Nanobody replacements against D,D-heptose 1,7-bisphosphate phosphatase

The target is D,D-heptose 1,7-bisphosphate phosphatase from Patescibacteria bacterium: MKYLLLDRDGTINIEKEYLSNPDQLEFCTGAVDGLKKLSDAGYIFFIVTNQSGIGHGIFTREDFNKCMNRLYEMLDKEGIKIESAEFCPHHRGQQCNCRKPMIGMWESLKQKYPELEPKECVMVGDKDTDVILGKNIGCTTFRILSKKWPNEERGDYLVEGLNEVADILLNL

The starting nanobody, numbered sequentially along its chain, is: QVQLVESGGGLVQPRGSLRLSCAASGFTSSSYIISWYRQAPGKEREMVSTIAIGNDFTNYSDSVKGRFTISRDNAKNTVYLHMNSLKPEDTAVYYCNAENDYNDPWGQGTQVTVSS

Here is the predicted structure of the unmutated complex.
């Protein structure tokens, strides 16, 4: 295992529903601890996130970019690097191949990083679609238990946060 | 699972009004976004209006802004589309959709026809 595919909202930062104000970003409990441990062990991180708020017009692509830049600043202060991020801006009425659990964002990452192999990747998220995405790719899946979303897809591992992902992957 | 039933369509004169209903059942935790879409003959389905459950955010396509209003009745688990100042160009089948991460339910739609 060398690579983490990470959902953003509810996995790295607290879910704020249509987050468009960078000042509202807060880390999930255990996220920084888990990502630091995994980074120190040589893991490389990618973000894959559905952002249908853009397609619905709830916020703009520029609003999303400002939030991503703030997240990168917050992570950088903790010594954590995101290697690359993919997002799907589409609402459910638009045709696309990128909205999770479809694999279009994975295919885009694989073009940029041909060394990515499913068996070396871990998918982590707090939604059923994150687990289904990981299964569609053929990688190991971690489901973060959600109080907000259904927990029908429980993954290879069911956890409460990124700190537990780190503990499992590092045999702690 | 969430099921959605649209109703309230019909034949109406130009500048008339209609109220569409999207009745939801089977919600267990949340629908994150509920939206109205429409599809006119020979055209792609387009978004009309969106309501974000859990805050006051609503949005409208440019073609309906100022004429249509989306609202929710929490007691009835129903989302309404209030359509005023209707034009022949609003003629379409109207669908509601609930975005949830497990499935993506659509209703069968309700026909709105605005005649000359």
């Amino acid at each position: 295992m060398k690579y983490l595919l990470l959902d953003r909202d509810g996995t790295i930062n607290i879910e704020k529903e249509y987050l468009s104000n960078p000042d509202q970003l807060e880390f999930c409990t255990g996220a920084v601890d888990g990502l630091k441990k995994l980074s120190d062990a040589g893991y490389i991180f990618f973000i894959v996130t559905n952002q249908s708020g853009i397609g619905h017009g709830i916020f703009t692509r520029e609003d999303f970019n400002k939030c991503m830049n703030r997240l990168y600043e917050m992570l950088d202060k903790e010594g954590i690097k995101i290697e690359s991020a993919e997002f799907c801006p589409h609402h459910r009425g638009q045709q696309c191949n990128c909205r999770k659990p479809m694999i279009g964002m994975w295919e885009s990452l694989k073009q940029k990083y041909p060394e990515l192999e499913p068996k070396e990747c871990v998918m982590v998220g707090d939604k059923d679609t994150d687990v289904i995405l990981g299964k569609n790719i053929g990688c190991t899946t971690f489901r973060i238990l959600s109080k907000k979303w259904p927990n029908e897809e429980r993954g290879d591992y069911l956890v409460e946060g990124l700190n537990e992902v780190a503990d499992i992957l590092l045999n702690l | 699972q969430v099921q959605l039933v649209e109703s309230g369509g019909g034949l109406v004169q130009p500048r008339g009004s209609l109220r569409l209903s999207c009745a939801a059942s089977g919600f267990t935790s949340s629908s994150y976004i509920i939206s109205w879409y429409r599809q006119a003959p020979g055209k792609e389905r387009e978004m009309v209006s969106t309501i974000a459950i859990g805050n006051d955010f609503t949005n409208y396509s440019d073609s309906v802004k100022g004429r249509f209003t989306i609202s929710r009745d929490n007691a009835k688990n129903t989302v309404y589309l209030h359509m005023n100042s209707l034009k022949p160009e609003d003629t379409a089948v109207y669908y509601c959709n609930a975005e949830n991460d497990y499935n993506d339910p659509w209703g069968q739609g309700t026909q709105v026809t605005v005649s000359s």

Nothing here comes from a binding experiment; every structure and outcome is a prediction.

1. Q: What happens when the binder takes F to V at position 57, in CDR2, and N to A at position 100, in CDR3? A: The pair is predicted to be advantageous, and this mutant becomes the template for further replacements. F57 lies against target G57 and I58, while the smaller valine keeps only I58, and binder T50 and N59 gain contacts on that patch. Position 100 loses its backbone hydrogen bond to target R92. A closer CDR2 fit may outweigh that loss, but the two effects cannot be separated.

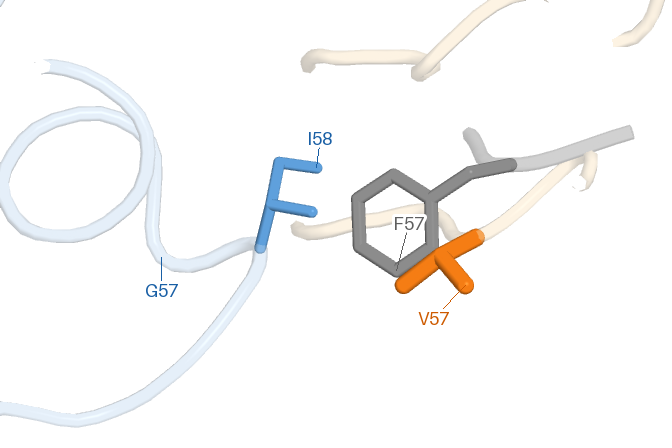
F to V at position 57 beside target G57 and I58, with the old side chain gray, the new one orange and target residues blue. Here and below, any dashes link polar atoms that lie close in one sampled model; the text goes by what most predictions agree on, which may be fewer bonds.

2. Q: What about E to L at position 99 with D to Y at position 104, both in CDR3? A: They are predicted to be severely damaging, so the template stays. Binder E99 hydrogen-bonds to target S52, H56 and the R92 backbone, and forms a salt bridge with target R99. Leucine's side chain can do none of this, a plausible reason why the mutant cannot be placed reliably on the target.

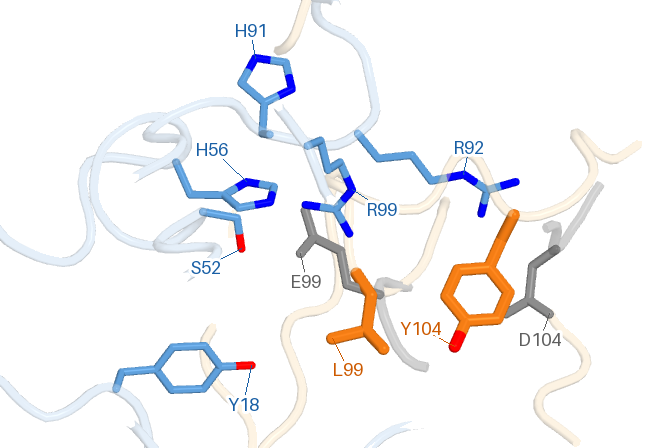
E to L at position 99 and D to Y at position 104, overlaid on the template's pose near target S52, H56, R92 and R99.

3. Q: How do Y to L at position 32, in CDR1, and P to V at position 105, in CDR3, fare? A: The prediction is strongly damaging, and both are dropped. The original residues only graze target Y18 and R92, respectively, so their contacts do not explain why no convincing complex emerges.

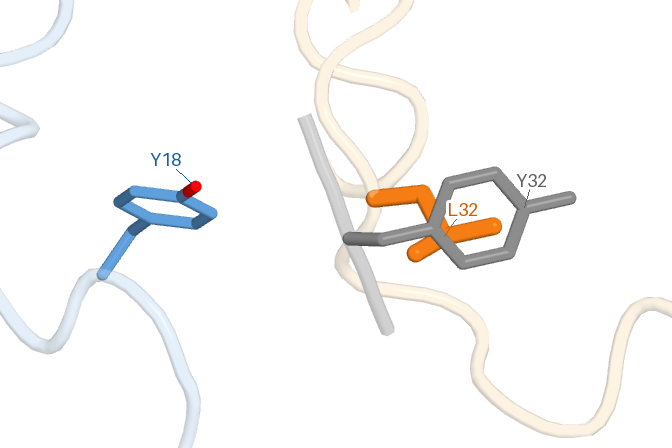
Y to L at position 32, next to target Y18.

4. Q: What follows from S to Y at position 35, in CDR1, and T to L at position 50, in CDR2? A: This mutant is predicted to be very damaging and is set aside. Both original hydroxyls hydrogen-bond to target H56, and T50 also rests against target I58. The mutant has no dependable binding geometry, perhaps because larger side chains crowd the histidine.

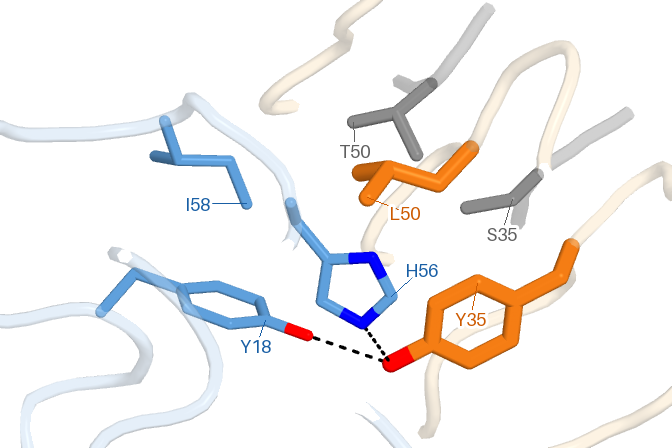
S to Y at position 35 and T to L at position 50, with target Y18, H56 and I58.

5. Q: And D to L at position 104 alone? A: It is predicted to be tolerated, with no real gain, so the template keeps D104. The hydrogen bond to target R92 comes from the binder's backbone, and leucine preserves it, although binder Y37 loses contact with target H91. This tolerance suggests that position 99 is the greater problem in mutant 2, without clearing the tyrosine.

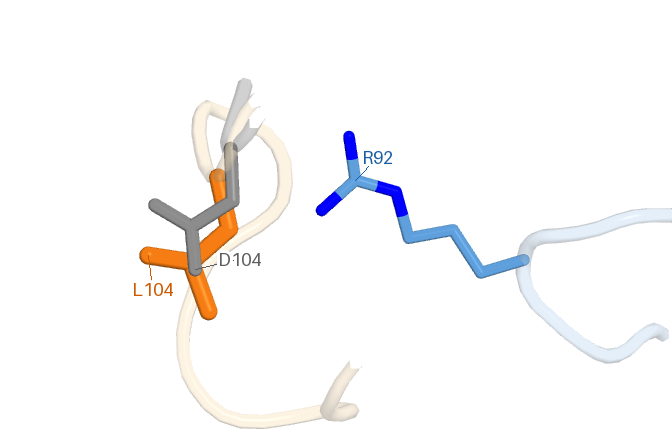
D to L at position 104, beside target R92.

6. Q: What comes of N to L at position 59, in CDR2, with Y to F at position 102, in CDR3? A: A severely damaging effect is predicted, and neither is kept. Binder N59 hydrogen-bonds to the backbone of target H56, while Y102 lies against target P101, T129 and I132. Both replacements remove polar groups. Losing the N59 bond may matter most, but there is no trustworthy model of the complex to inspect.

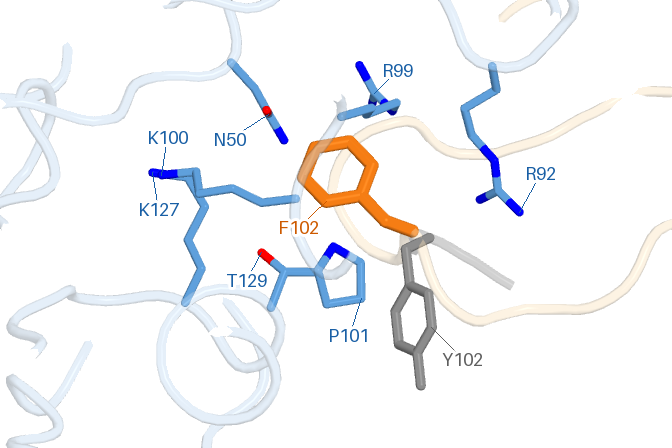
Y to F at position 102, among target residues including P101, K127 and T129.

7. Q: What does S to P at position 31, in CDR1, do? A: Proline is predicted to be advantageous and joins the template. Serine touches target E17, whereas proline has no steady partner. Nearby, however, binder Y32 settles against target E17 and Y18, and binder S29 gains a hydrogen bond to the target K148 backbone. Proline restricts backbone motion, so it may help by shaping the loop.

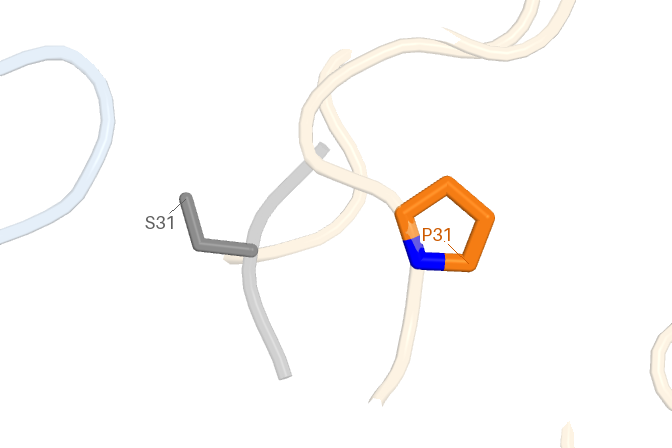
S to P at position 31, with no target residue near enough to be drawn.

8. Q: Suppose I to V at position 34, in CDR1, comes with E to D at position 99 and N to P at position 103, in CDR3? A: Together they are predicted to be advantageous, and all carry forward. The shorter D99 retains the hydrogen bond to target S52 and the salt bridge to target R99, but gives up the bond to target H56. Neither V34 nor P103 touches the target steadily. Binder S29 gains a hydrogen bond to target K148, yet the contacts do not reveal which replacement helps.

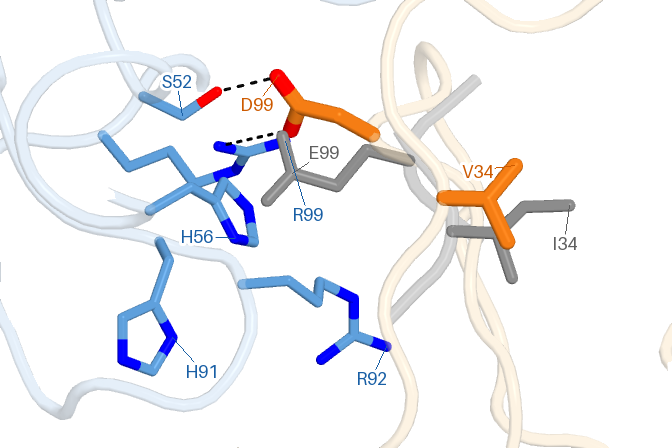
E to D at position 99 and I to V at position 34, with target S52, H56, R92 and R99.

9. Q: How about P to F at position 31 and I to R at position 33, in CDR1, plus N to T at position 97, in CDR3? A: The combination is predicted to be highly damaging and is discarded. Binder I33 sits against target H56, while P31 and N97 merely brush target K148 and R92. No reliable complex appears, possibly because a long, charged arginine suits the isoleucine's place poorly.

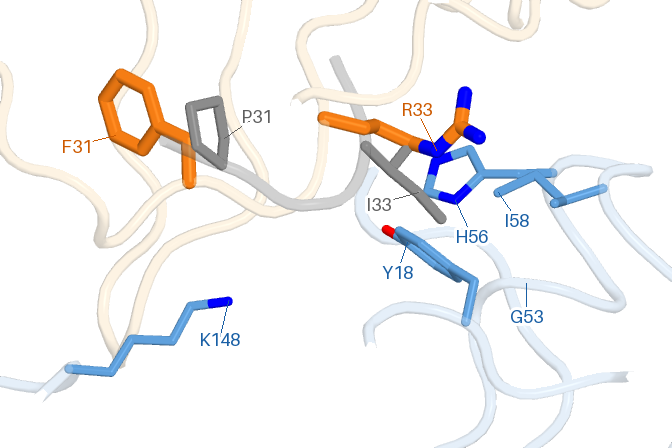
I to R at position 33 and P to F at position 31, with target Y18, H56, I58 and K148.

10. Q: What if amide and acid trade places, with N to D at position 59 and D to N at position 104? A: The exchange is predicted to be strongly damaging, leaving the template unchanged. D59 still touches target G57 but loses the bond to the target H56 backbone, probably because aspartate lacks the amide's hydrogen-bond donor. In this template D104 forms a salt bridge with target R92, which neutral N104 scarcely reaches. Either loss could contribute.

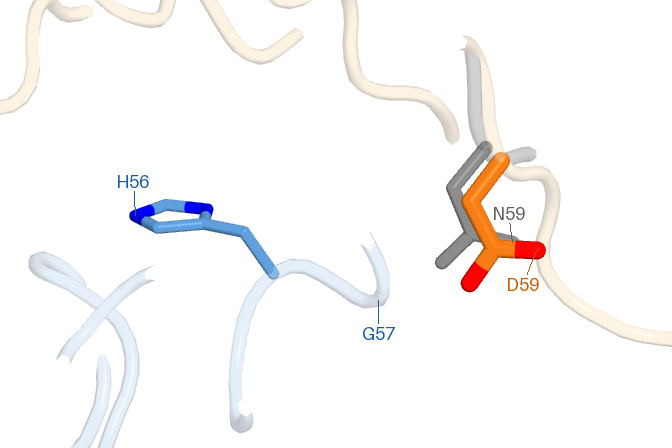
N to D at position 59, beside target H56 and G57.

11. Q: How do S to Y at position 35 and T to L at position 50 behave on the present template? A: Again they are predicted to be very damaging and are left out. S35 and T50 still hydrogen-bond to target H56 in the template, and the mutant again finds no convincing placement. The intervening replacements apparently make no room here.

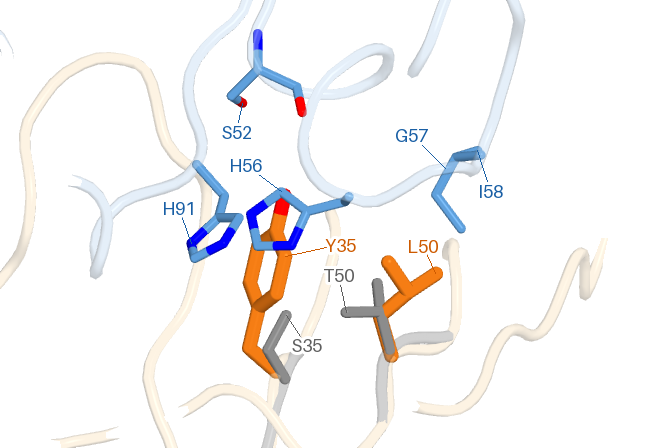
S to Y at position 35 and T to L at position 50, overlaid on the template's pose near target H56, I58 and H91.

12. Q: What results from T to A at position 50 with Y to R at position 102? A: An advantageous effect is predicted, making this the new template. A50 stays against target H56 without a hydrogen bond, suggesting that bulk, more than loss of that bond, troubles mutants 4 and 11. Position 102 trades contacts with target P101, T129 and I132 for salt bridges with target D128, E152 and E153. Arginine suits this acidic patch, though its contribution is not isolated.

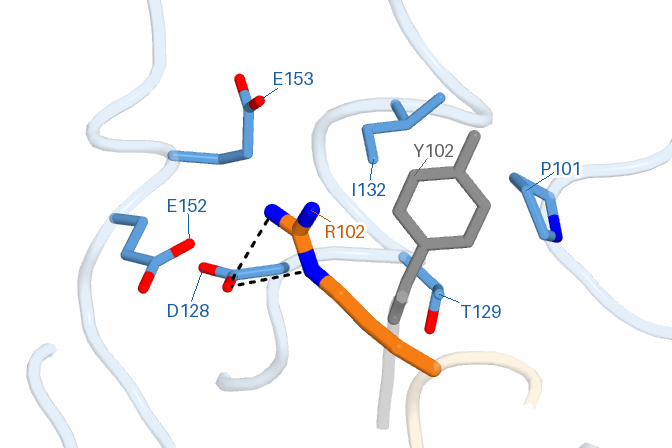
Y to R at position 102, with target P101, D128, T129, I132, E152 and E153.

13. Q: Where do S to L at position 29, in CDR1, and G to S at position 54, in CDR2, lead? A: They are predicted to be advantageous, and the template takes both. S54 rests against target E17, which glycine hardly reaches, while L29 gives up faint contacts with target K147 and K148. The benefit may be partly indirect: binder Y32 now meets target W149, D99 hydrogen-bonds to target Y18, and D101 forms a salt bridge with target R99.

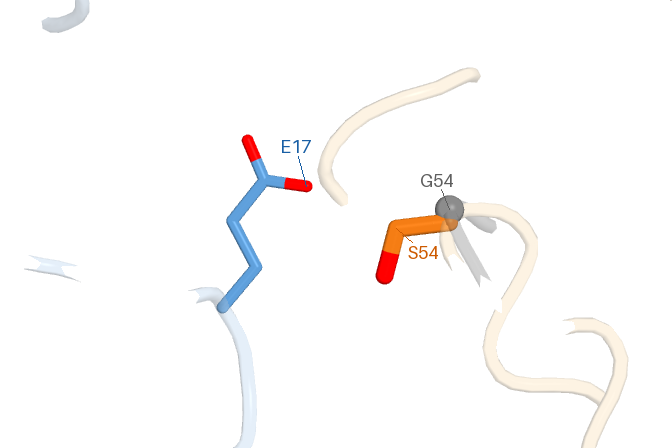
G to S at position 54, next to target E17.

14. Q: What is the effect of S to L at position 30, in CDR1, with D to N at position 101, in CDR3? A: It is predicted to be damaging, though less so than the earlier setbacks, and the template stands. L30 loses a light touch on target E17. N101 lies against target K127 instead of T129 and lacks the salt bridge to target R99, so the missing charge is a likely cause.

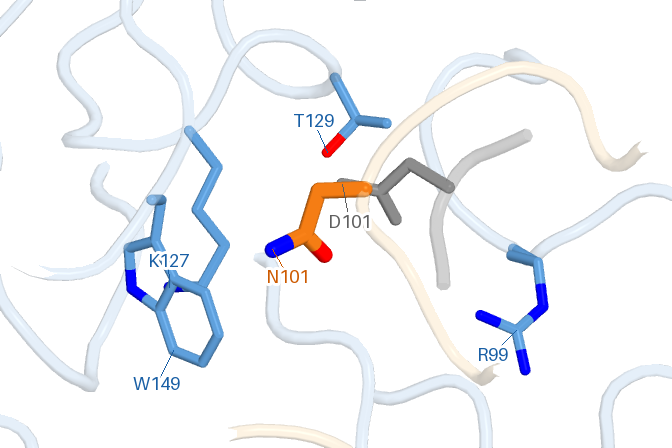
D to N at position 101, with target R99, K127, T129 and W149.

15. Q: How does the binder respond to S to H at position 54 and N to Y at position 97? A: The pair is predicted to be severely damaging and is not adopted. H54 adds contact with target Y18 and a hydrogen bond to the target E17 backbone. Y97 likewise adds target H56 and a bond to the target R92 backbone. However, binder P31 leaves target W149, and framework Y37 loses its bond to the target G93 backbone. The larger rings may disturb the overall fit despite their local gains.

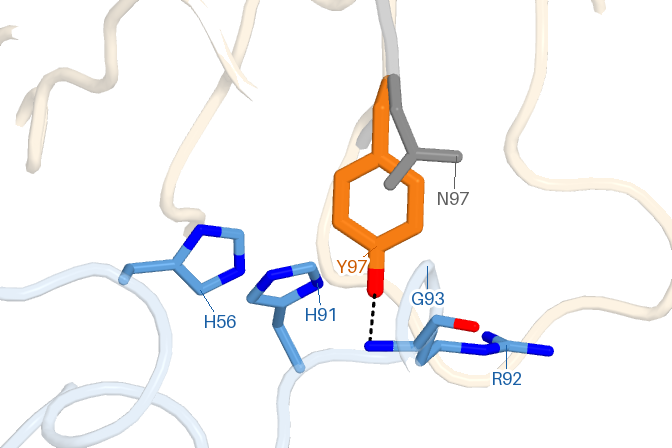
N to Y at position 97, with target H56, H91, R92 and G93.

16. Q: What about Y to M at position 32 and S to H at position 35, both in CDR1? A: A heavily damaging result is predicted, so the template remains. Binder Y32 leans on target W149, and S35 sits just within reach of target H56. The mutant's placement is uncertain; losing the ring at 32, adding bulk at 35, or both could be responsible.

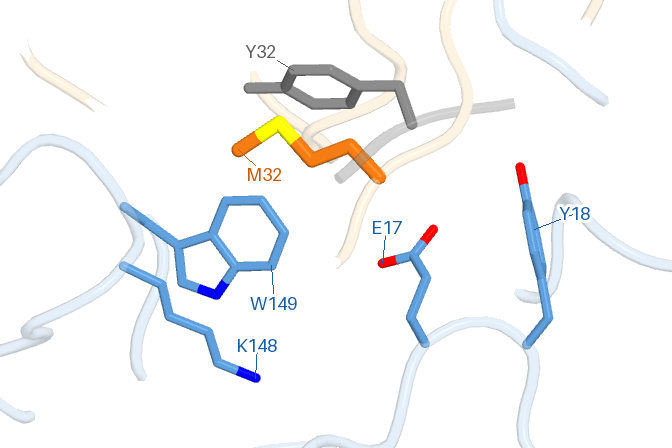
Y to M at position 32, with target E17, Y18, K148 and W149.

17. Q: What does Y to F at position 32 do by itself? A: It is predicted to be tolerated, leaving things about level, and the template keeps Y32. Phenylalanine rests on target W149 as tyrosine does, which suggests that this contact needs no hydroxyl.

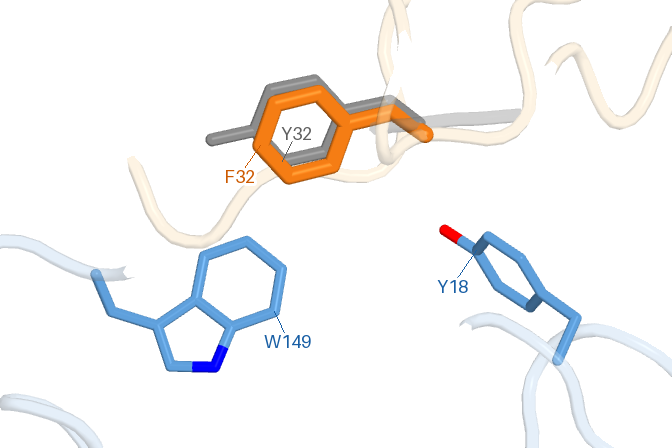
Y to F at position 32, beside target Y18 and W149.

The best design is mutant 13, which also carries the replacements of mutants 1, 7, 8 and 12. It has a confidently modelled interface and is predicted to be far better than the start: QVQLVESGGGLVQPRGSLRLSCAASGFTLSPYIVSWYRQAPGKEREMVSAIAISNDVTNYSDSVKGRFTISRDNAKNTVYLHMNSLKPEDTAVYYCNADADRPDPWGQGTQVTVSS

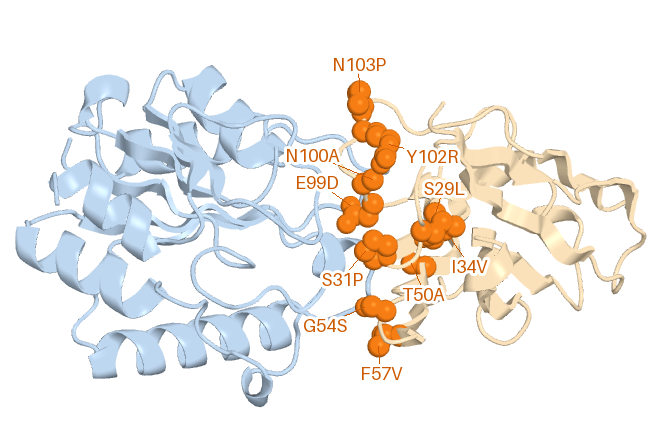
The whole final complex, with the target pale blue, the binder pale orange and side chains that differ from the start as orange spheres.

What, then, does this target want from a binder? Around target H56, G57 and I58, the predictions favor compact side chains: hydrophobic I33, A52 and V57, small S35 and A50, and an amide at 59 to bond with the target backbone. They favor acids at binder positions 99 and 101, facing target R99, and an aromatic ring at 32 against target W149. Proline at 31 is the only replacement shown to help alone. Framework Y37, M47 and W106 cover target H91 and G93, although they are never varied. S54 and R102 each arrive in an advantageous pair, but in the final model R102 shows only a backbone hydrogen bond to target R92, so its salt bridges are uncertain.

The predictions argue against bulk at binder positions 35 and 50, large rings at 54 and 97 together, arginine at 33, and removing the ring at 32, the amide at 59 or the charge at 99 or 101. Each of these warnings rests on combined replacements, so blame on any single position remains an inference.